Design review of a nanobody against a Eubacteriales helix-turn-helix transcriptional regulator

The starting design is a 122-residue nanobody that rests all three CDR loops and part of its framework on a mostly helical face of the target, a helix-turn-helix transcriptional regulator from Eubacteriales. All structures and outcomes here are computed rather than measured, and real binding may differ.

Target sequence: MNVTYKKLWKLLIDKQITAADIRRATELSSCTMSKLRHDEPVSITVLLKVAAVLDCDISDMCEFEKSSVDR

Starting design: QVQLQESGGGLVQAGGSLRLSCAVSGSIGSISRMDWYRQAPGKQRELVASLIGDNFTKYADSVKGRFTITRDNAKNTVYLQMNSLKPEDTAVYYCHAVEADEEHPDLETHYWGQGTQVTVSS

Computed backbone of the complex, before any changes:
Amino acid sequence: MNVTYKKLWKLLIDKQITAADIRRATELSSCTMSKLRHDEPVSITVLLKVAAVLDCDISDMCEFEKSSVDR
Amino acid sequence: QVQLQESGGGLVQAGGSLRLSCAVSGSIGSISRMDWYRQAPGKQRELVASLIGDNFTKYADSVKGRFTITRDNAKNTVYLQMNSLKPEDTAVYYCHAVEADEEHPDLETHYWGQGTQVTVSS
Repeated sequence: MNVTYKKLWKLLIDKQITAADIRRATELSSCTMSKLRHDEPVSITVLLKVAAVLDCDISDMCEFEKSSVDR
Repeated sequence: QVQLQESGGGLVQAGGSLRLSCAVSGSIGSISRMDWYRQAPGKQRELVASLIGDNFTKYADSVKGRFTITRDNAKNTVYLQMNSLKPEDTAVYYCHAVEADEEHPDLETHYWGQGTQVTVSS
């Protein structure tokens, strides 16, 4: 299973909120923001912080994609 | 073009209250963040309060519990309610707005007001 955050970036456009707004509100590191940009896993705590800013659920920000090591 | 006009500054005794206003005019539908900054003489400008999106607020530690940022969308106005004022709150207060790009979440346009003086006497 892999994760994608394509929904997150589309949601930012739809809500007219910038990536810098997210960093301001959540105090996330540039490293964590890079993981979100590159579809790398982040902790649930990170996702909770972003969801609080956007007033959304985790399913509005990400989804899972199948990987070759699926069960 | 977005324009910002601050008002409500003045002289107040320590322990008193003021409410600053920032009237926003022009194309207002895409403002993603409203901030208040302040700058005391000889010091760097510092962030005081942010209103991000509809209702997410963030405050500098030095003003938490004393200051409140709010927005009145009908009047296109952002407020900073300042309670329990201290002499160290003396500064020029600036309204700041960030406009989000319609297509690129990394692009921003920044607007600044002219500032309003707040002076707190002991």

Numbering is sequential along each chain, with no antibody scheme. In CDR1, S32 and R33 engage target D21. CDR2 covers target A25 and V53 and reaches E27, while CDR3 lies along target L12, I13, Q16, T18 and A19 and pairs with R37. Framework residues D35, Y37, L47 and S50 gather around target R24. This design is the first lead, and each candidate is made from the current lead and compared with it.

The first candidate combines R33I, I52Y, G53I and K58F. Binder R33 and K58 form salt bridges with target D21 and E27, respectively; I52 rests on target D21, R24 and A25, and G53 grazes target I17. The predicted grip is greatly loosened. No reliable pose emerges. Losing both salt bridges is a plausible cause, but the edits cannot be judged separately.

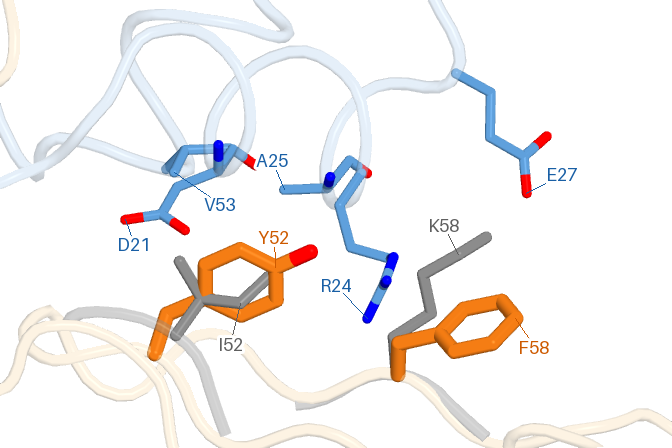
I52Y and K58F are laid onto the lead's pose, with old side chains gray, new ones orange, and target D21, R24, A25, E27 and V53 blue. Only one of the repeated predictions is pictured each time, with dashes for its possible hydrogen bonds; the description keeps to bonds found in a majority of the models.

A100M lengthens a CDR3 side chain that sits against target Q16. Given this edit, predicted binding drops sharply. The model cannot place the binder with confidence, so there are no contacts to explain why.

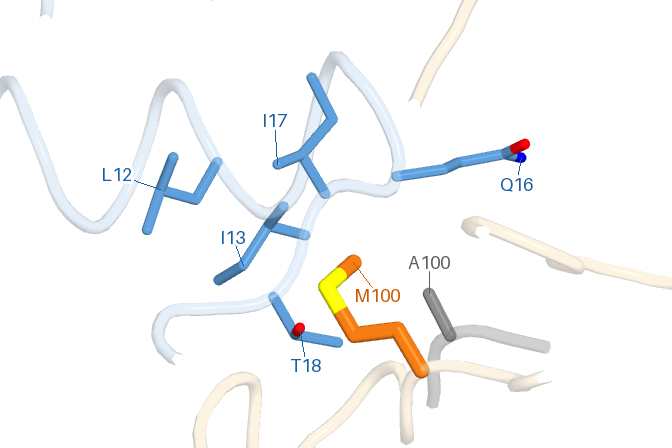
A100M is shown beside target I13, Q16, I17 and T18.

R33I and P105R replace the arginine paired with target D21 and a proline that touches target L12 and I13 while hydrogen bonding, backbone to backbone, with A19. The mutant's computed binding is much diminished. Its pose is uncertain; the lost salt bridge or a charge placed on a hydrophobic patch could be responsible.

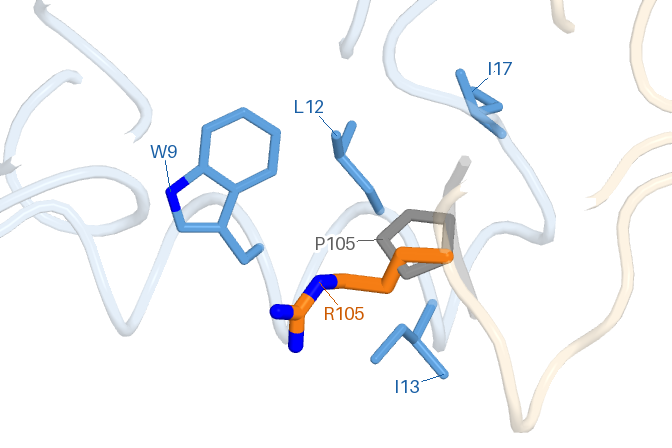
P105R is shown with target W9, L12, I13 and I17.

The next candidate carries S32A, S50Q, E103L and P105T. The serines hydrogen bond to target D21 and R24, respectively, E103 brushes target I13, and P105 lies on target L12 and I13. In this model, the edits appear to leave the binder far worse at binding. No dependable pose results, perhaps because the serines' hydrogen bonds are disturbed or threonine is too polar for the hydrophobic patch.

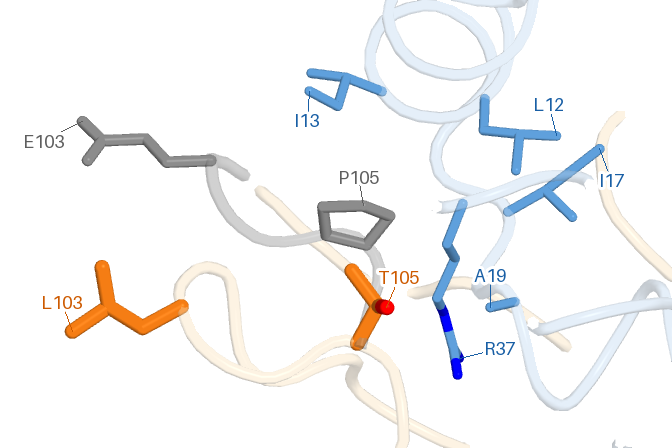
P105T and E103L appear near target L12, I13, A19 and R37.

F56N changes the CDR2 ring that covers target A25 and V53. As far as predicted binding goes, it is strongly detrimental. The binder has no settled placement, and the likely reason is that a small polar amide cannot replace a ring against these nonpolar side chains.

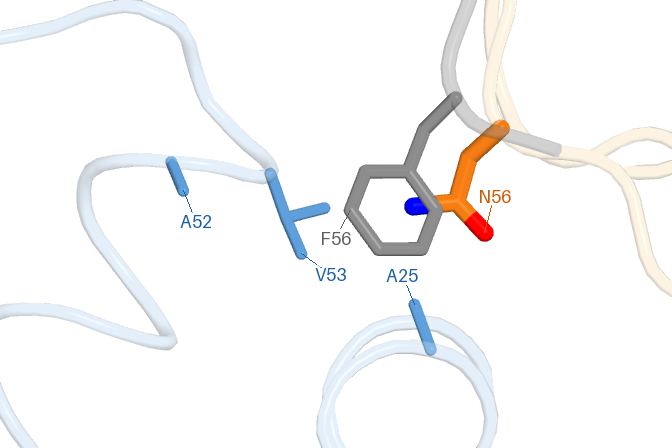
F56N is shown with target A25, A52 and V53.

F56Y and K58E alter that same ring and the lysine paired with target E27. The modelled grip is loosened. Y56 still covers target A25 and V53, but E58 only skims target R24 and A25. Elsewhere, binder D35, Y37 and L47 release target R24, while CDR1 gains contacts with target I17, T18 and D21. Since the ring keeps its partners, the charge reversal and lost salt bridge seem the likelier cause.

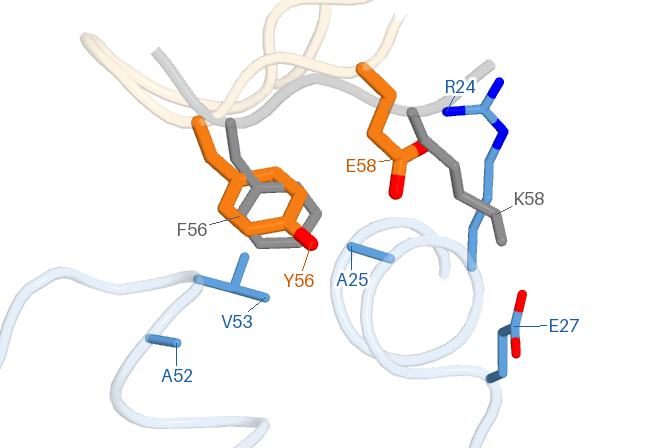
F56Y and K58E appear with target R24, A25, E27 and V53.

P105Q and D106K replace the proline on target L12 and I13 and the aspartate that forms a salt bridge with target R37. Expected binding drops steeply. No trustworthy pose is found. Lysine would plausibly repel the arginine, and glutamine may suit the nonpolar patch poorly.

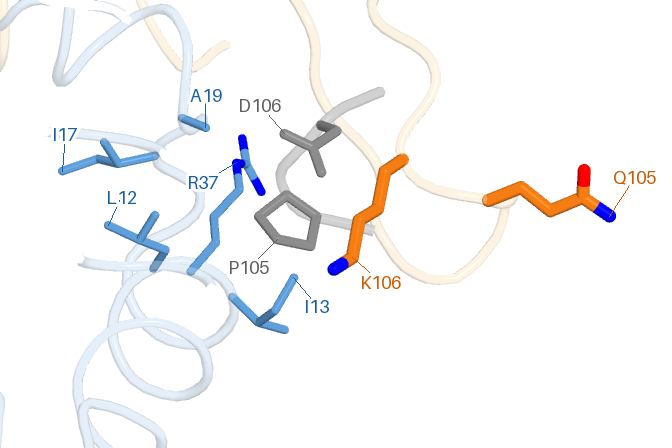
P105Q and D106K are laid onto the lead's pose near target L12, I13, A19 and R37.

S30M and R33K edit CDR1, where S30 lightly touches target Q16 and R33 pairs with target D21 and leans on R24. This mutant's predicted binding is greatly diminished. Its placement is unresolved. Lysine keeps the charge, so arginine's reach and hydrogen bonding may matter, though the methionine could equally be at fault.

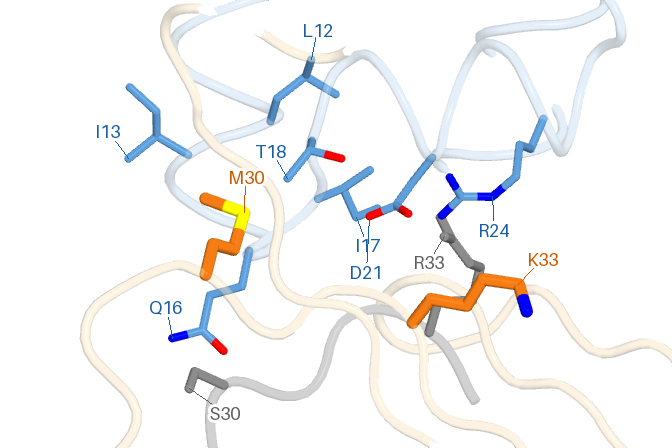
R33K and S30M are shown with target Q16, D21 and R24.

S32T, I52K, D101S and E103N come together. S32 hydrogen bonds to target D21, I52 lies over target D21, R24 and A25, and both acidic residues graze target I13. In this model, the binder appears far worse at binding, and it has no convincing pose. A lysine close to target R24 is one possible liability among several.

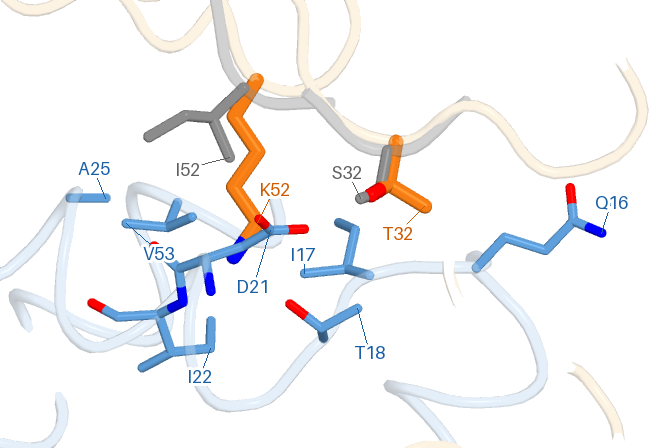
I52K and S32T are laid onto the lead's pose by target I17, T18, D21 and A25.

D101Y and D106E change one aspartate that brushes target I13 and another that pairs with target R37. For computed binding, the combination is highly detrimental. The pose is unreliable, leaving open whether the salt bridge needs the shorter acid or the tyrosine is hard to accommodate.

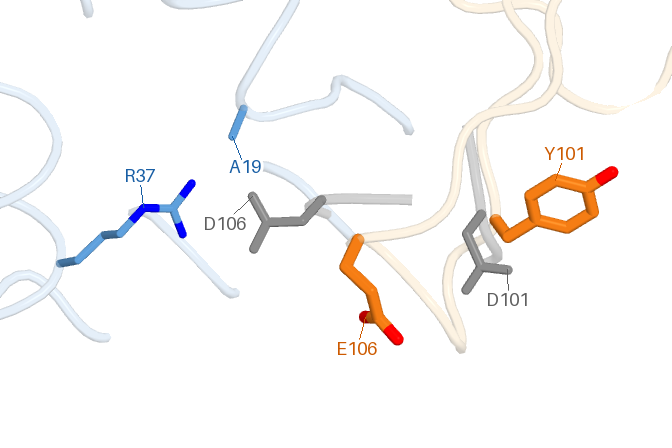
D106E and D101Y are laid onto the lead's pose beside target A19 and R37.

D101I and P105L alter the aspartate at the edge of target I13 and the proline against target L12 and I13. The predicted grip is much loosened. No firm placement emerges to explain this, but adding hydrophobic bulk to CDR3 is apparently not enough in itself.

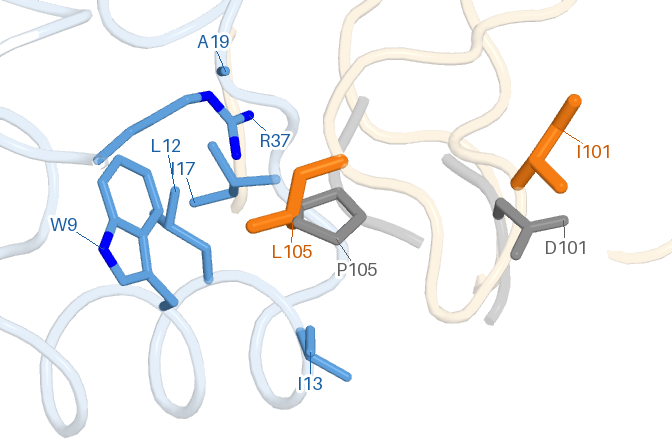
P105L and D101I appear with target W9, L12, I13 and A19.

Another candidate brings I52Y, N55H, D101A and P105V. I52 contacts target D21, R24 and A25, N55 has no steady partner, D101 grazes target I13, and P105 meets target L12, I13 and A19. Given these edits, predicted binding rises, and this becomes the current lead.

Y52 keeps the isoleucine's partners. H55 hydrogen bonds to the backbone of target A52 and V53 and rests against target D55, while A101 just reaches target Q16. V105 retains the proline's contacts, including the backbone hydrogen bond, and adds packing against target A19. Binder S32 gains contact with target I17 and a hydrogen bond to the T18 backbone, and R33 settles against target D21, as binder D35, Y37 and L47 leave target R24. The added loop contacts probably help, though no single edit can be credited. The same shift from framework to CDR1 accompanies F56Y with K58E, so it does not ensure a gain.

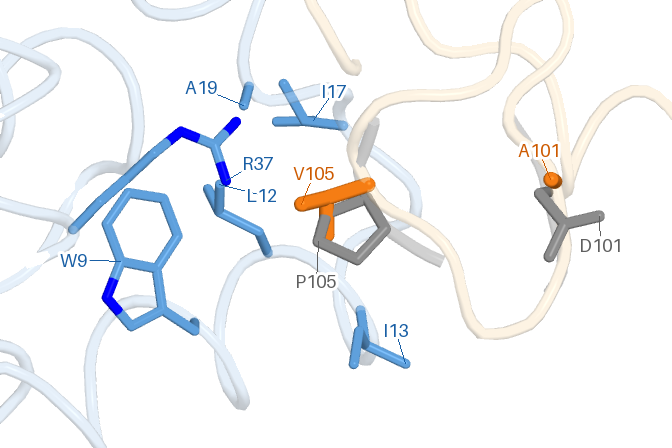
P105V and D101A are shown with target L12, I13, I17 and A19.

Y52I and V105P restore two starting residues, replacing the tyrosine on target D21, R24 and A25 and the valine on target L12, I13 and A19. The mutant's modelled binding is greatly diminished. Packing against target A19 and the added CDR1 contacts disappear, and the framework returns to target R24. This suggests that Y52, V105 or both support the lead's arrangement, and that H55 and A101 do not suffice.

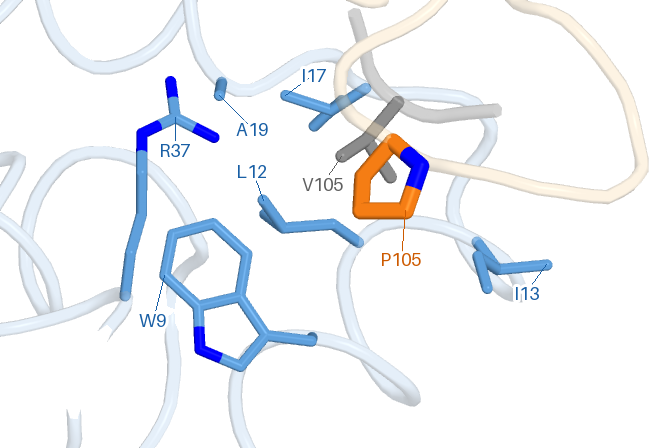
V105P is shown with target L12, I13, I17 and A19.

G53S and F56G change a glycine that skims target I17 and the ring that now covers target A25, A52 and V53. In this model, they appear to leave the binder much worse at binding. There is no credible pose. Removing the ring is the likelier cause, in keeping with F56N, although the serine may contribute.

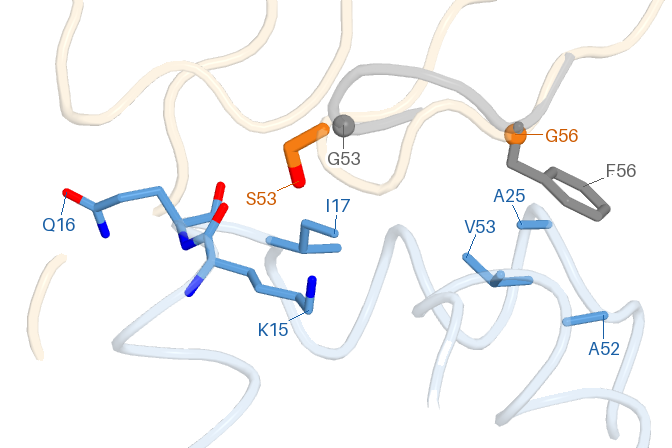
F56G and G53S are laid onto the lead's pose near target I17, A25, A52 and V53.

F56Y and E103G edit the same ring and a CDR3 glutamate that now has no stable target contact. As far as predicted binding goes, the pair is beneficial, and both edits join the current lead. Y56 keeps target A25, A52 and V53 covered, and G103 lightly touches target I13. These contacts do not explain the gain, which might come from the hydroxyl, the removed charge or a more flexible loop.

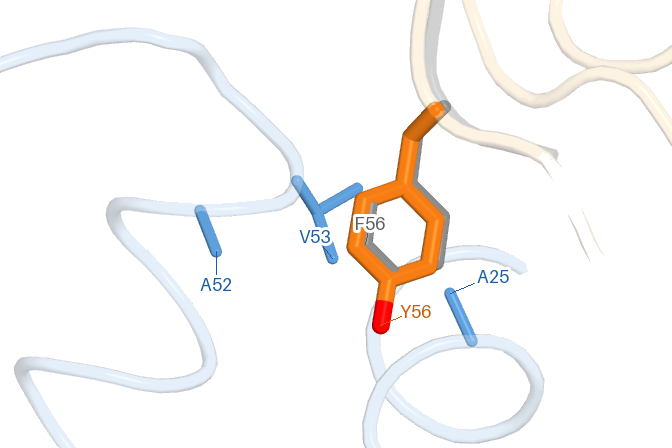
F56Y appears against target A25, A52 and V53.

S32L and R33H alter the serine that touches target I17 and hydrogen bonds to T18 and D21, and the arginine paired with target D21. The expected grip is severely loosened. The binder cannot be placed reliably. Leucine has no hydroxyl, and histidine is shorter than arginine and mostly uncharged, so the polar network around target D21 probably fails.

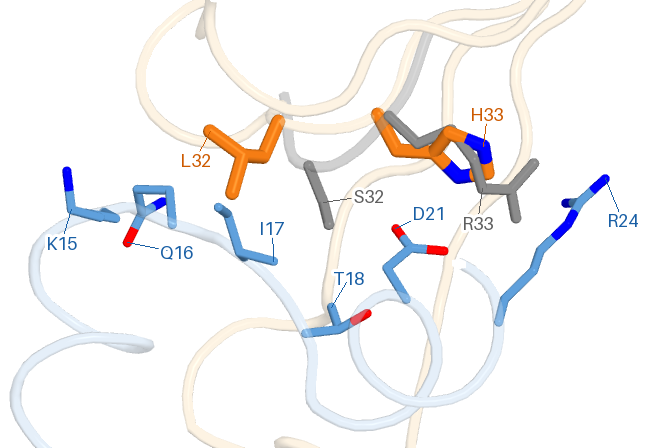
S32L and R33H are laid onto the lead's pose by target I17, T18, D21 and R24.

S30R replaces a serine that only brushes target Q16. Predicted binding stays about level, and the edit is not carried forward. The arginine makes the same glancing contact, suggesting a peripheral position with little to offer.

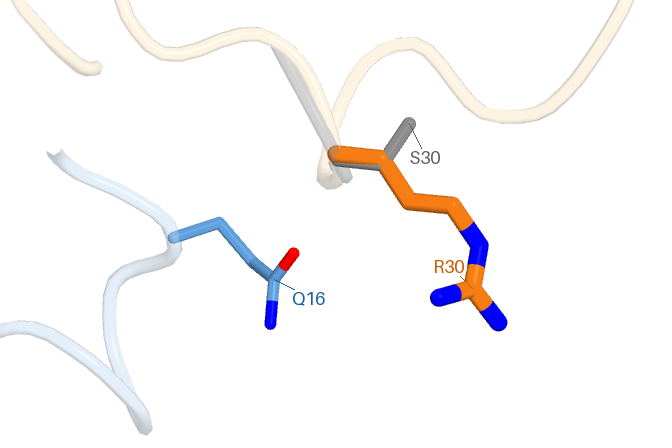
S30R is shown beside target Q16.

A100M is now tried on the current lead, where the alanine still rests on target Q16. The mutant's predicted binding is enhanced, and the edit is kept. M100 extends across target I13, Q16, I17 and T18, and this broader packing is the likely benefit. The same edit fares very badly in the starting design, so its value seems to depend on the intervening edits, perhaps through how they seat CDR3.

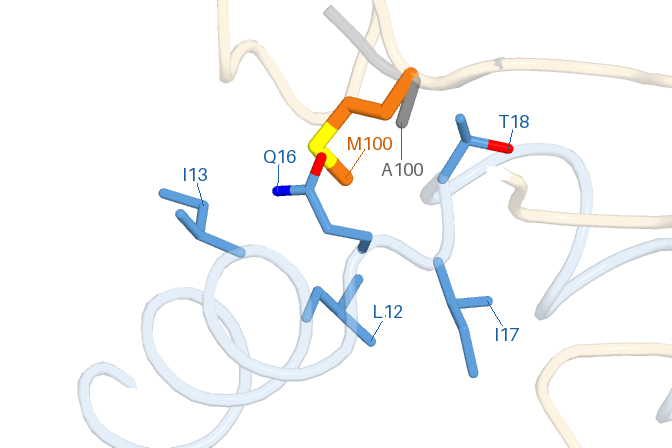
A100M appears among target I13, Q16, I17 and T18.

This last candidate is the best overall and is predicted to bind far better than the start, with a confidently modelled interface. It carries I52Y, N55H, F56Y, A100M, D101A, E103G and P105V.

Final design: QVQLQESGGGLVQAGGSLRLSCAVSGSIGSISRMDWYRQAPGKQRELVASLYGDHYTKYADSVKGRFTITRDNAKNTVYLQMNSLKPEDTAVYYCHAVEMAEGHVDLETHYWGQGTQVTVSS

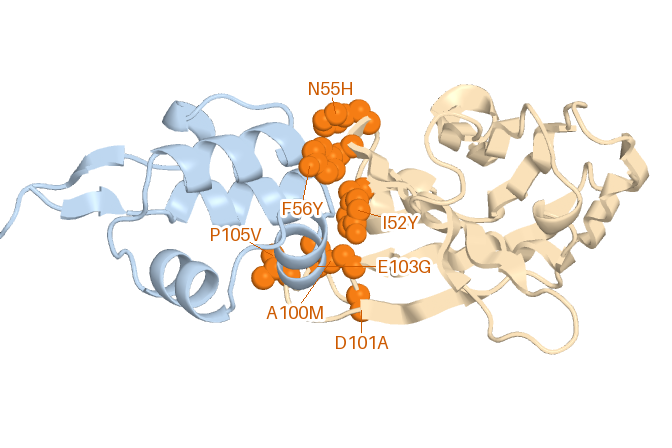
The whole final complex has the target in pale blue, the binder in pale orange and the side chains that differ from the start as orange spheres.

The predictions favor a binder that covers two largely nonpolar patches while keeping the polar contacts around them. In CDR2, that means an aromatic ring at 56 over target A25, A52 and V53, accompanied in the best design by Y52 across target D21, R24 and A25, and by H55 bonding to the backbone of target A52. In CDR3, it means a compact valine at 105 on target L12, I13 and A19, with its backbone hydrogen bond intact. Methionine at 100 helps once the other retained edits, which include small residues at 101 and 103, are present.

The favored polar contacts are binder S32 with target T18 and D21, R33 with target D21, K58 with target E27, and D106 with target R37. Binder E108, never edited, hydrogen bonds to target T18 and ends up paired with R24. The starting framework contacts with target R24 appear dispensable.

The predictions argue against removing the ring at 56. On the less direct evidence of combined edits, they also disfavor replacing S32 or R33, reversing the charge at 58 or 106, and putting polar or larger side chains at 105. An edit rejected in one design may still deserve another try after its surroundings change.